# Changes to a minibinder against a lipocalin-like protein

The target was a lipocalin-like protein from Chitinophagaceae.

Target sequence: MFLRISLYAVLLFTAVSCKRESVSNNNTEALSGTWRINYYWDQKDETSNFAAYNFMFNSGGVLMAHGSSGSTITGTWSETTTKFTINFGSDPILSDLNGEWMKTERTGTVLKLKDDNPSQDDQLHFIKN

Starting binder sequence: LEEKLKEAYPGASDRSVRSALAVLRRLLAEAGLTEEEVEEELIEAARRSRGDPRSNREIVLDFARIVARVARRRRARQQ

Backbone model:
Amino acid sequence: MFLRISLYAVLLFTAVSCKRESVSNNNTEALSGTWRINYYWDQKDETSNFAAYNFMFNSGGVLMAHGSSGSTITGTWSETTTKFTINFGSDPILSDLNGEWMKTERTGTVLKLKDDNPSQDDQLHFIKN
Amino acid sequence: LEEKLKEAYPGASDRSVRSALAVLRRLLAEAGLTEEEVEEELIEAARRSRGDPRSNREIVLDFARIVARVARRRRARQQ
């Protein structure tokens, strides 16, 4: 067995092995329509704090909140098999919705979320208009 | 500061504390204050809420009151 043959085999294996590292998750596909919050529990019922907002979960992870006064606030969203993540940054009201939520129900018209810590009972429910 | 606030607000979710801190950083920037200038009062206010779990909304209101108070005190010393 020639040392040169073993050296070539090691180099070839290393070069071939590295090309499988590409992972792309560029598919935050829009949810259709507009959505409203119909329940938010955070130590108490805080649902009414969000009664003025409609939400659009747009493609590319763009989350829009339209206030009844005509205001528009932009955040981000993303989704995995088990999680739904919302981020309105430092918005003085909508930042209350920030989190990596566990999905408890997910249909074409219902999105129910809970805090992913099982000792917490925070819940956030959206329903399609 | 985050860990101290999580300990001082018993029952508040980590999610709520992190979200409230995002608002705090915005309030501090607008007021020209640092976290060091408000930390002691933030922790004291959290400890006074002991036994009464706070929502994210209530935590943010505490932060806003404290930042406003510290900012007023600093302006008074500068005049």

All structures and binding effects described here were computed, and none was measured.

## 1. Ser19Asn/Asp62Asn

Ser19Asn/Asp62Asn came out ahead of the starting design in the prediction and became the parent, the design on which further changes were made. In the binder's second helix, Ser19 had hydrogen-bonded to the backbone of target Ser95. The longer asparagine, whose amide can both donate and accept hydrogen bonds, also reached the backbones of target Asp96 and Asn98.

Some contacts disappeared, including a salt bridge from binder Arg15 to target Asp42. Position 62, in the fourth helix, made no lasting target contact, so Asn19 was the likelier contributor, although neither change was tried alone.

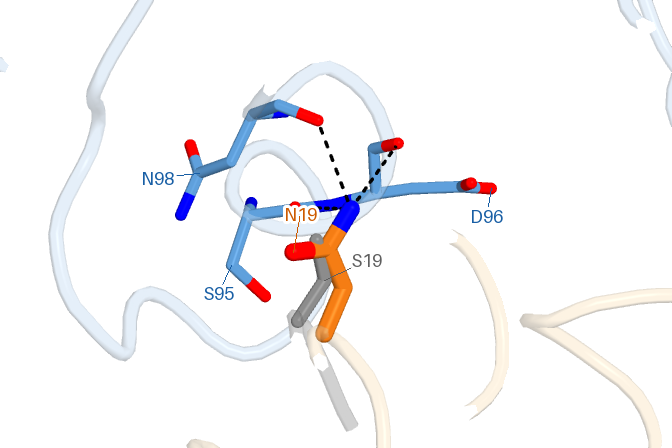
Ser19Asn beside target Ser95, Asp96 and Asn98, with the old side chain gray, the new one orange and target residues blue. Throughout, dashed lines are the polar contacts of just the one model drawn; some don't hold up in repeat predictions, and the text doesn't count them.

## 2. Arg26Leu

With Arg26Leu, predicted binding was much weaker, and the parent was kept. Arg26, in the binder's second helix, had rested against target Ser90 and hydrogen-bonded to its backbone. Leucine preserved the packing, but its hydrocarbon side chain cannot donate a hydrogen bond, which probably explained the loss.

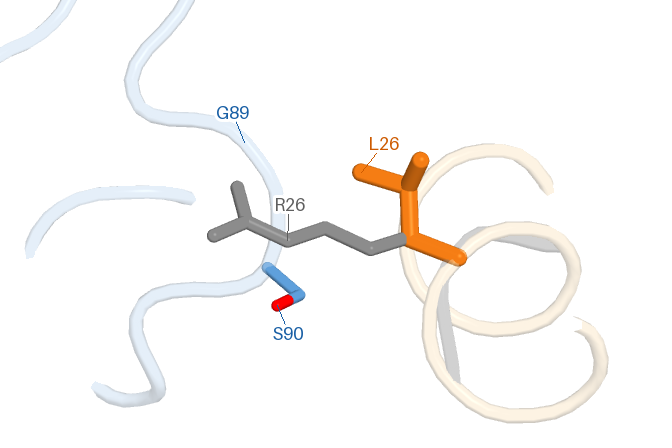
Arg26Leu near target Gly89 and Ser90, with the old binder laid onto the new pose.

## 3. Asp14Glu

Asp14Glu left predicted binding about the same and was not adopted. At this second-helix position, either acid only grazed target Asn117 and Gln120, so the extra length found no new partner. Elsewhere, binder Glu58 stopped packing against target Lys44.

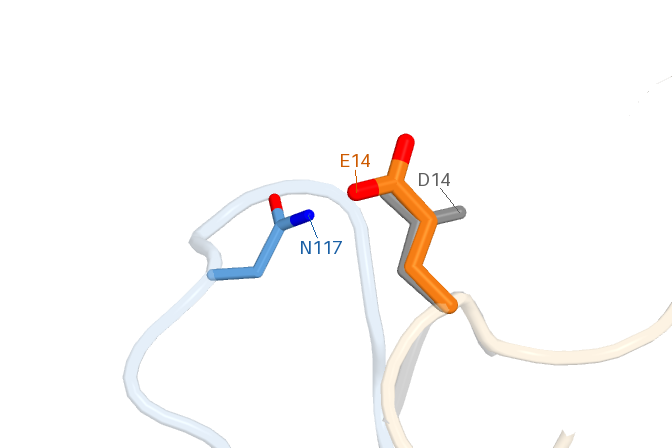
Asp14Glu beside target Asn117.

## 4. Ser55His

Ser55His was computed to be highly unfavorable and was discarded. In a binder loop, Ser55 had nestled against target Asp42 and Glu46 and hydrogen-bonded to the latter. A histidine ring may have been too bulky for a site that suited a small hydroxyl, but the variant could not be placed reliably on the target, leaving its contacts unknown.

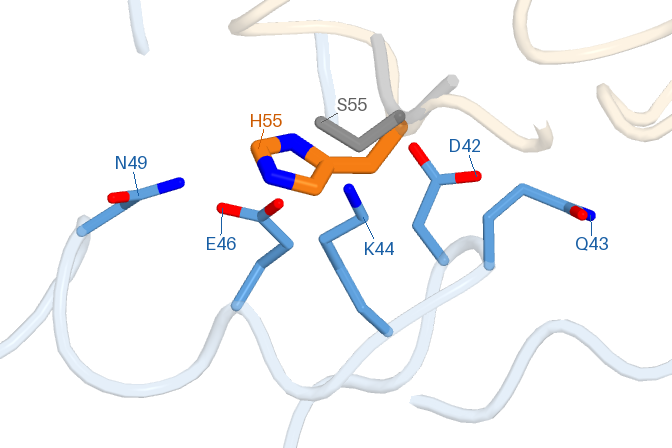
Ser55His laid onto the parent's pose, near target Asp42, Lys44 and Glu46.

## 5. Arg15His/Val23Phe

Arg15His/Val23Phe fell far behind the parent in the prediction and was dropped. From the binder's second helix, Arg15 had formed salt bridges with target Asp115 and Asp122, hydrogen-bonded to Tyr40 and the backbones of Asp96 and Asn98, and lain against Gly99 and Trp101. Binder Val23 had touched target Pro92.

No dependable binding arrangement emerged. Histidine, shorter and usually neutral, seemed unlikely to sustain arginine's network, but the larger phenylalanine could also have interfered.

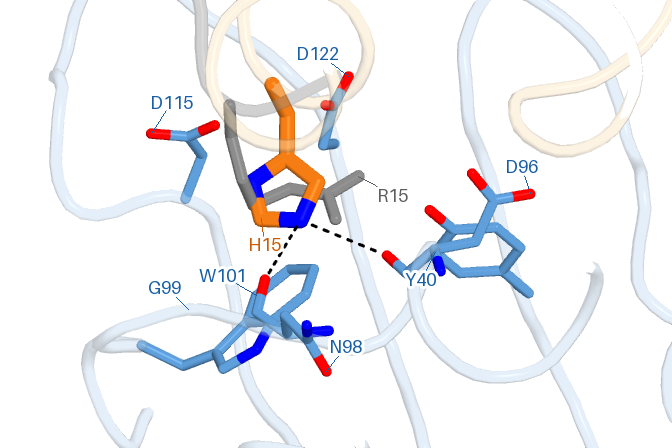
Arg15His among target residues including Tyr40, Trp101, Asp115 and Asp122.

## 6. Arg54Met/Glu58Asp

Arg54Met/Glu58Asp was predicted to stabilize the complex, and both changes were carried forward. Binder loop position 54 only brushed target Gln43, before and after. In the fourth helix, Asp58 retained glutamate's salt bridge to target Lys44 but lost the packing against it, and it remained near the negative charge of target Glu46. These contacts did not explain the gain or show which change produced it.

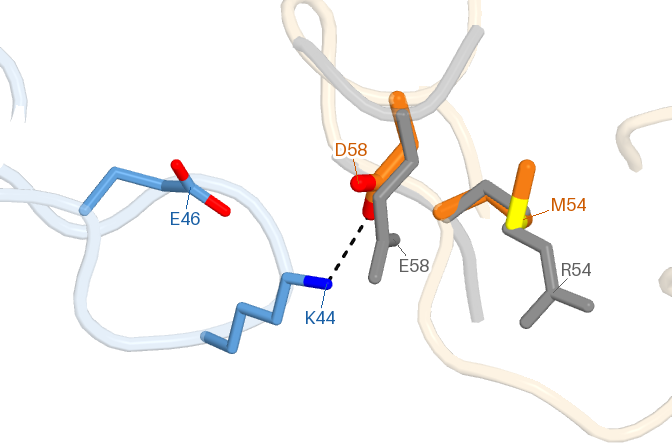
Arg54Met/Glu58Asp with target Lys44 and Glu46.

## 7. Asn56His

Asn56His was computed to be roughly neutral, so the parent stayed. At this fourth-helix position, both residues lay against target Asp96 and used their own backbone to hydrogen-bond to target Asp42. Histidine added a hydrogen bond to Asp96 without evident benefit, perhaps because polar groups must give up bonds to water before pairing.

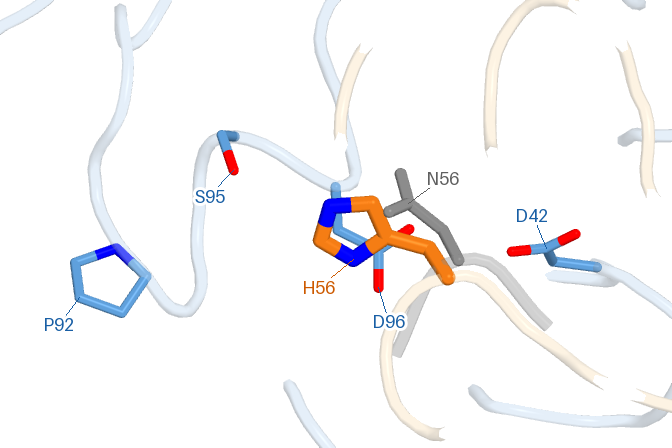
Asn56His beside target Asp42, Pro92, Ser95 and Asp96.

## 8. Gly11Phe/Arg26Tyr

Predicted binding was far weaker with Gly11Phe/Arg26Tyr, and neither change was kept. Binder loop position 11 retained its backbone hydrogen bond to target Gln43. Tyr26, however, lost arginine's bond to the backbone of target Ser90 and scarcely reached that residue. This echoed Arg26Leu, although replacing a flexible glycine might have carried its own cost.

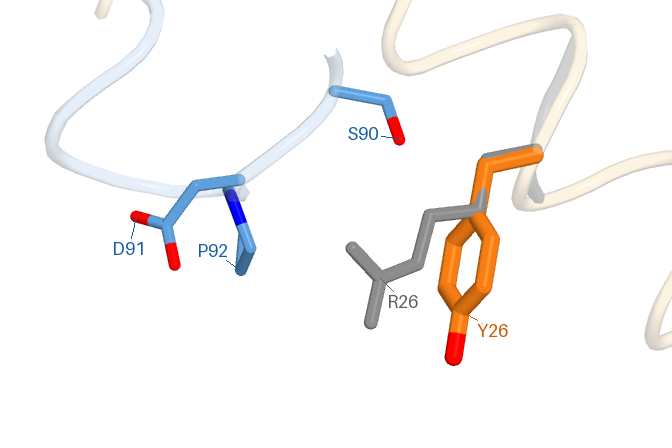
Arg26Tyr near target Ser90, Asp91 and Pro92.

## 9. Asn56Lys

Asn56Lys was predicted to destabilize the complex greatly and was set aside. Lysine kept asparagine's contacts while adding a salt bridge to target Asp96 and hydrogen bonds to Ser95 and the Pro92 backbone.

Elsewhere, some contacts formed, but binder Ser13 lost a backbone hydrogen bond to target Gln120, and binder Arg15 and Asn19 stopped packing against target Gly99 and Asn98, respectively. Lysine may have shifted the wider interface, though the contacts did not clearly explain so large a penalty.

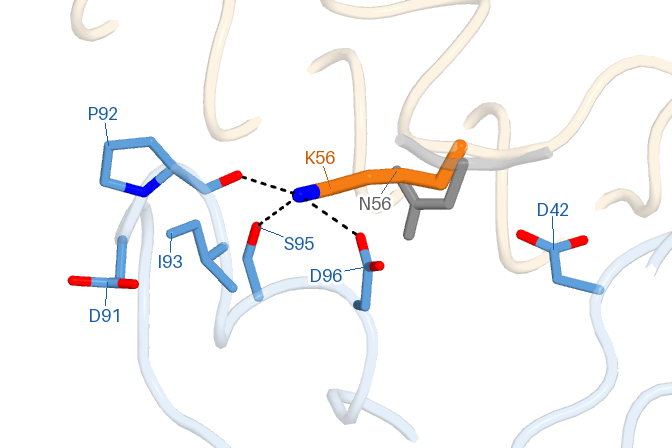
Asn56Lys with target residues including Asp42, Pro92, Ser95 and Asp96.

## 10. Asp14Glu

Asp14Glu, now made on the parent carrying Met54 and Asp58, was computed to be favorable and was adopted. Whereas Asp14 had hardly touched target Gln120, Glu14 hydrogen-bonded to it through the binder's backbone. Backbone bonds from binder Gly11 and Ser13 were lost, as was Arg15's packing against target Gly99.

This suggested a local repositioning more than a role for the acidic group. The same change had been neutral in variant 3, so its value may have depended on the surrounding sequence.

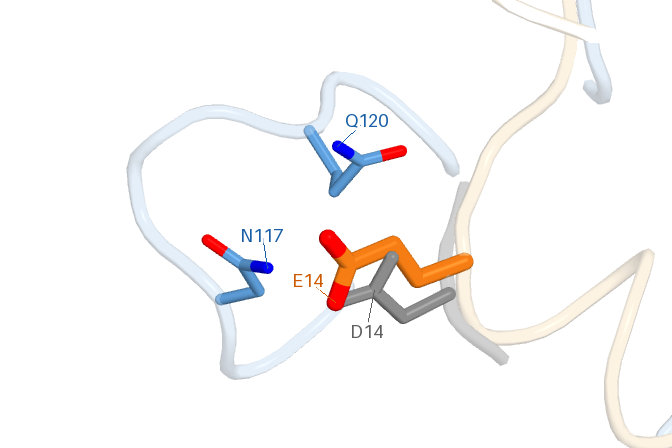
Asp14Glu beside target Asn117 and Gln120.

## 11. Arg15Leu/Asn19Asp

Arg15Leu/Asn19Asp came out far behind in the prediction and was rejected. Its placement on the target was uncertain. Leucine could not have reproduced Arg15's salt bridges to target Asp115 and Asp122, and aspartate lacked the amide donor available to Asn19 beside the backbones of target Ser95, Asp96 and Asn98. Either loss, or both, might have been responsible.

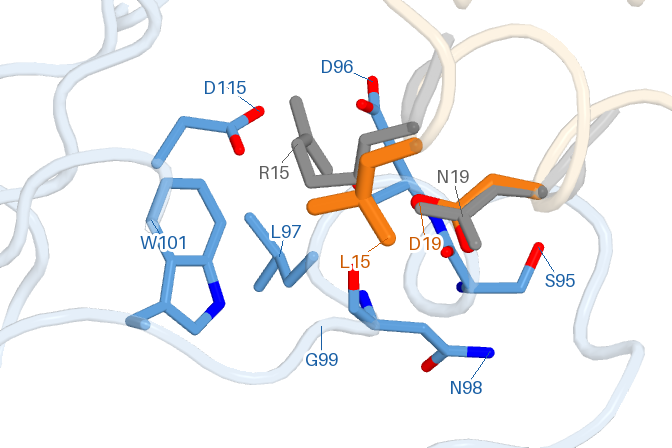
Arg15Leu/Asn19Asp laid onto the parent's pose, near target Ser95, Asp96, Asn98, Trp101 and Asp115.

## 12. Lys4Arg/Asn56His

Lys4Arg/Asn56His made little difference to predicted binding, and the parent was retained. Position 4, in the binder's first helix, had no persistent target contact with either side chain. His56 preserved asparagine's contacts and added a hydrogen bond, this time to target Ser95.

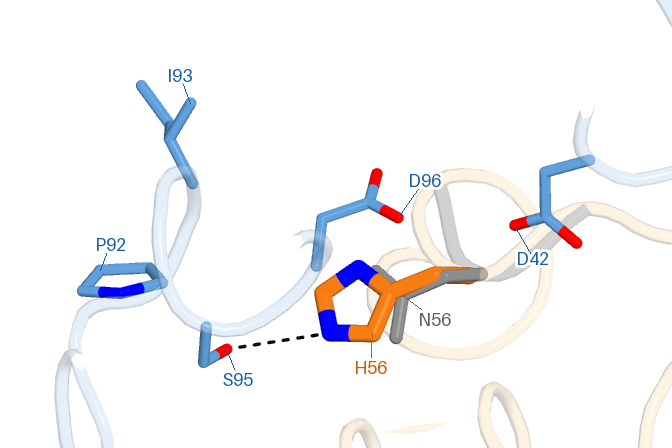
Asn56His near target Asp42, Ser95 and Asp96.

## 13. Ala22Leu

Ala22Leu came out about level with the parent in the prediction and was not taken forward. Both side chains leaned on target Ser90 from the second helix, and binder Arg26 gained packing against target Pro92. The site apparently had room for a larger hydrophobic group but did not reward it.

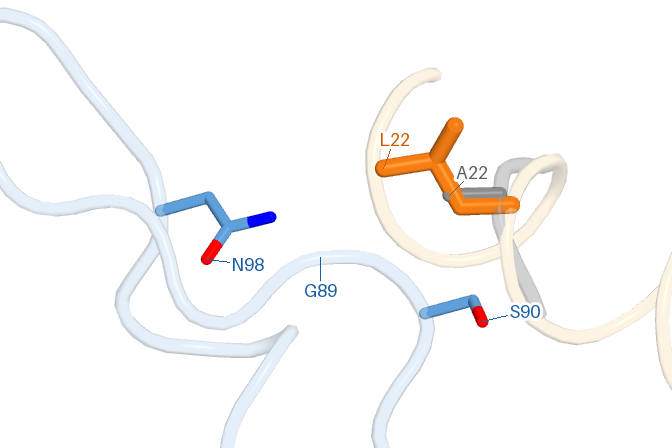
Ala22Leu beside target Gly89, Ser90 and Asn98.

## 14. Ala22Leu/Asn56His

Combining Ala22Leu/Asn56His left predicted binding essentially unchanged, and the parent stood. Leu22 again met target Ser90, while His56 hydrogen-bonded to target Ser95 and Asp96. Binder Asn19 lost its bond to the Asp96 backbone, which may have offset the additions.

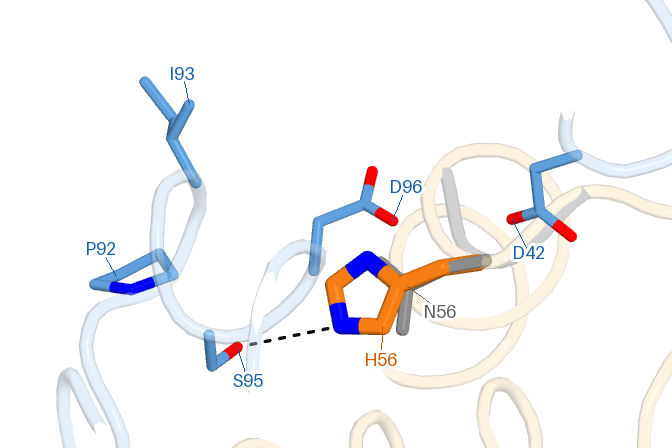
Asn56His with target Asp42, Pro92, Ile93, Ser95 and Asp96.

## 15. Ala12Lys/Asn19Ser

Ala12Lys/Asn19Ser was computed to be strongly unfavorable and was discarded. Binder loop residue Ala12 had only skimmed the target, whereas lysine formed a salt bridge with target Asp42. Meanwhile, binder Ser16 and Ser55 lost contacts with that same aspartate.

Ser19 still bonded to the backbone of target Ser95 but no longer reached Asp96 or Asn98. That fitted the interpretation of variant 1, although disruption around Asp42 could also have contributed.

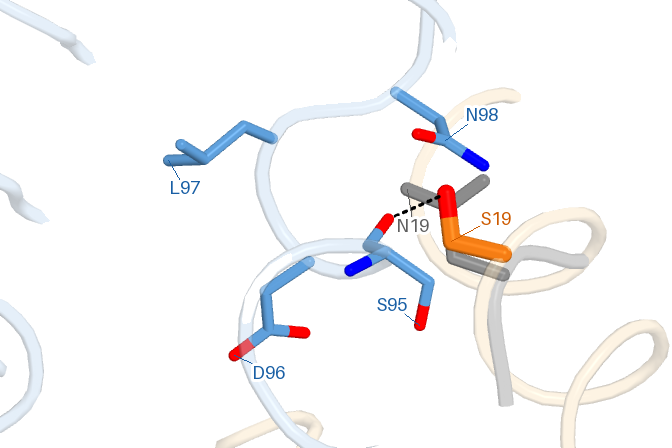
Asn19Ser beside target Ser95, Asp96, Leu97 and Asn98.

## 16. Ala45Glu/Asn56His

The prediction for Ala45Glu/Asn56His was much the same as for the parent, which was kept. Position 45, in the binder's third helix, did not steadily engage the target before or after. His56 again added hydrogen bonds to target Ser95 and Asp96 with no apparent advantage.

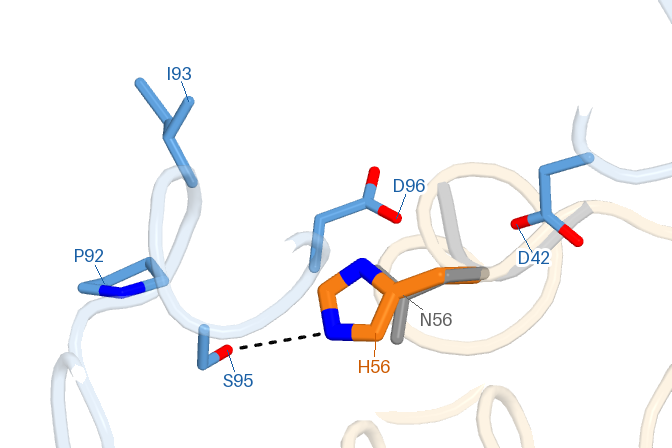
Asn56His among target residues including Asp42, Ser95 and Asp96.

## 17. Ala8Gly/Leu27Phe

Ala8Gly/Leu27Phe was predicted neither to stabilize nor to destabilize the complex appreciably, and it was not adopted. These positions, in the binder's first and second helices, lacked lasting target contacts in both designs. Neighboring Arg26 picked up packing against target Pro92.

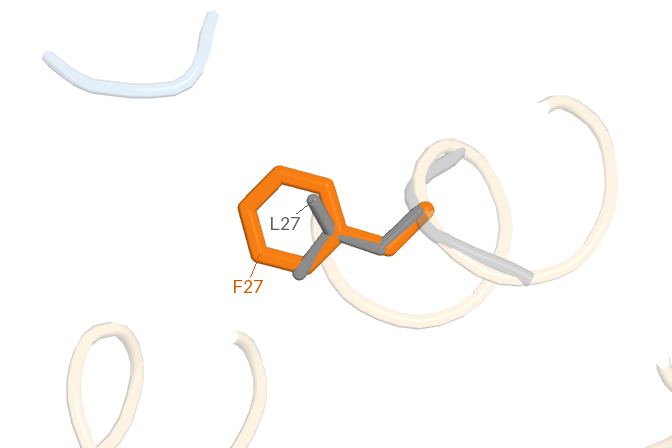
Leu27Phe, with no target residue close enough to be drawn.

## The resulting design and what the predictions favored

Variant 10 was the best design overall. It carried Asp14Glu/Ser19Asn/Arg54Met/Glu58Asp/Asp62Asn, its interface was modelled with confidence, and its predicted binding was far stronger than that of the starting design.

Final binder sequence: LEEKLKEAYPGASERSVRNALAVLRRLLAEAGLTEEEVEEELIEAARRSRGDPMSNRDIVLNFARIVARVARRRRARQQ

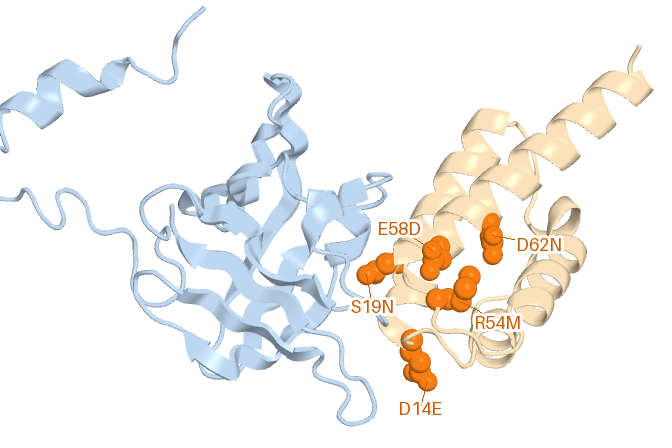
The final complex, with the target pale blue, the binder pale orange and side chains that differ from the start as orange spheres.

The predictions favored a largely polar interface carried by the binder's second helix. Arginine at 15 paired with target Asp115 and Asp122, asparagine at 19 bonded to the target backbone at Ser95, Asp96 and Asn98, and arginine at 26 reached the backbone of target Ser90. Alanine or leucine at 22 and valine at 23 supplied packing against target Ser90 and Pro92.

Around this core, binder serines at 13, 16 and 55 hydrogen-bonded to target Asp122, Asp42 and Glu46, respectively. Glutamate at 14 helped in one background, an acid at 58 paired with target Lys44, and position 56 accepted asparagine or histidine.

The predictions argued against leucine at 26, histidine at 55 and lysine at 56. Replacing Arg15 or Asn19 also looked costly, although that evidence came only from paired changes. Added hydrogen bonds or salt bridges did not reliably strengthen predicted binding, and the favored designs kept Arg15, Asn19 and Arg26 bonded to the target's backbone.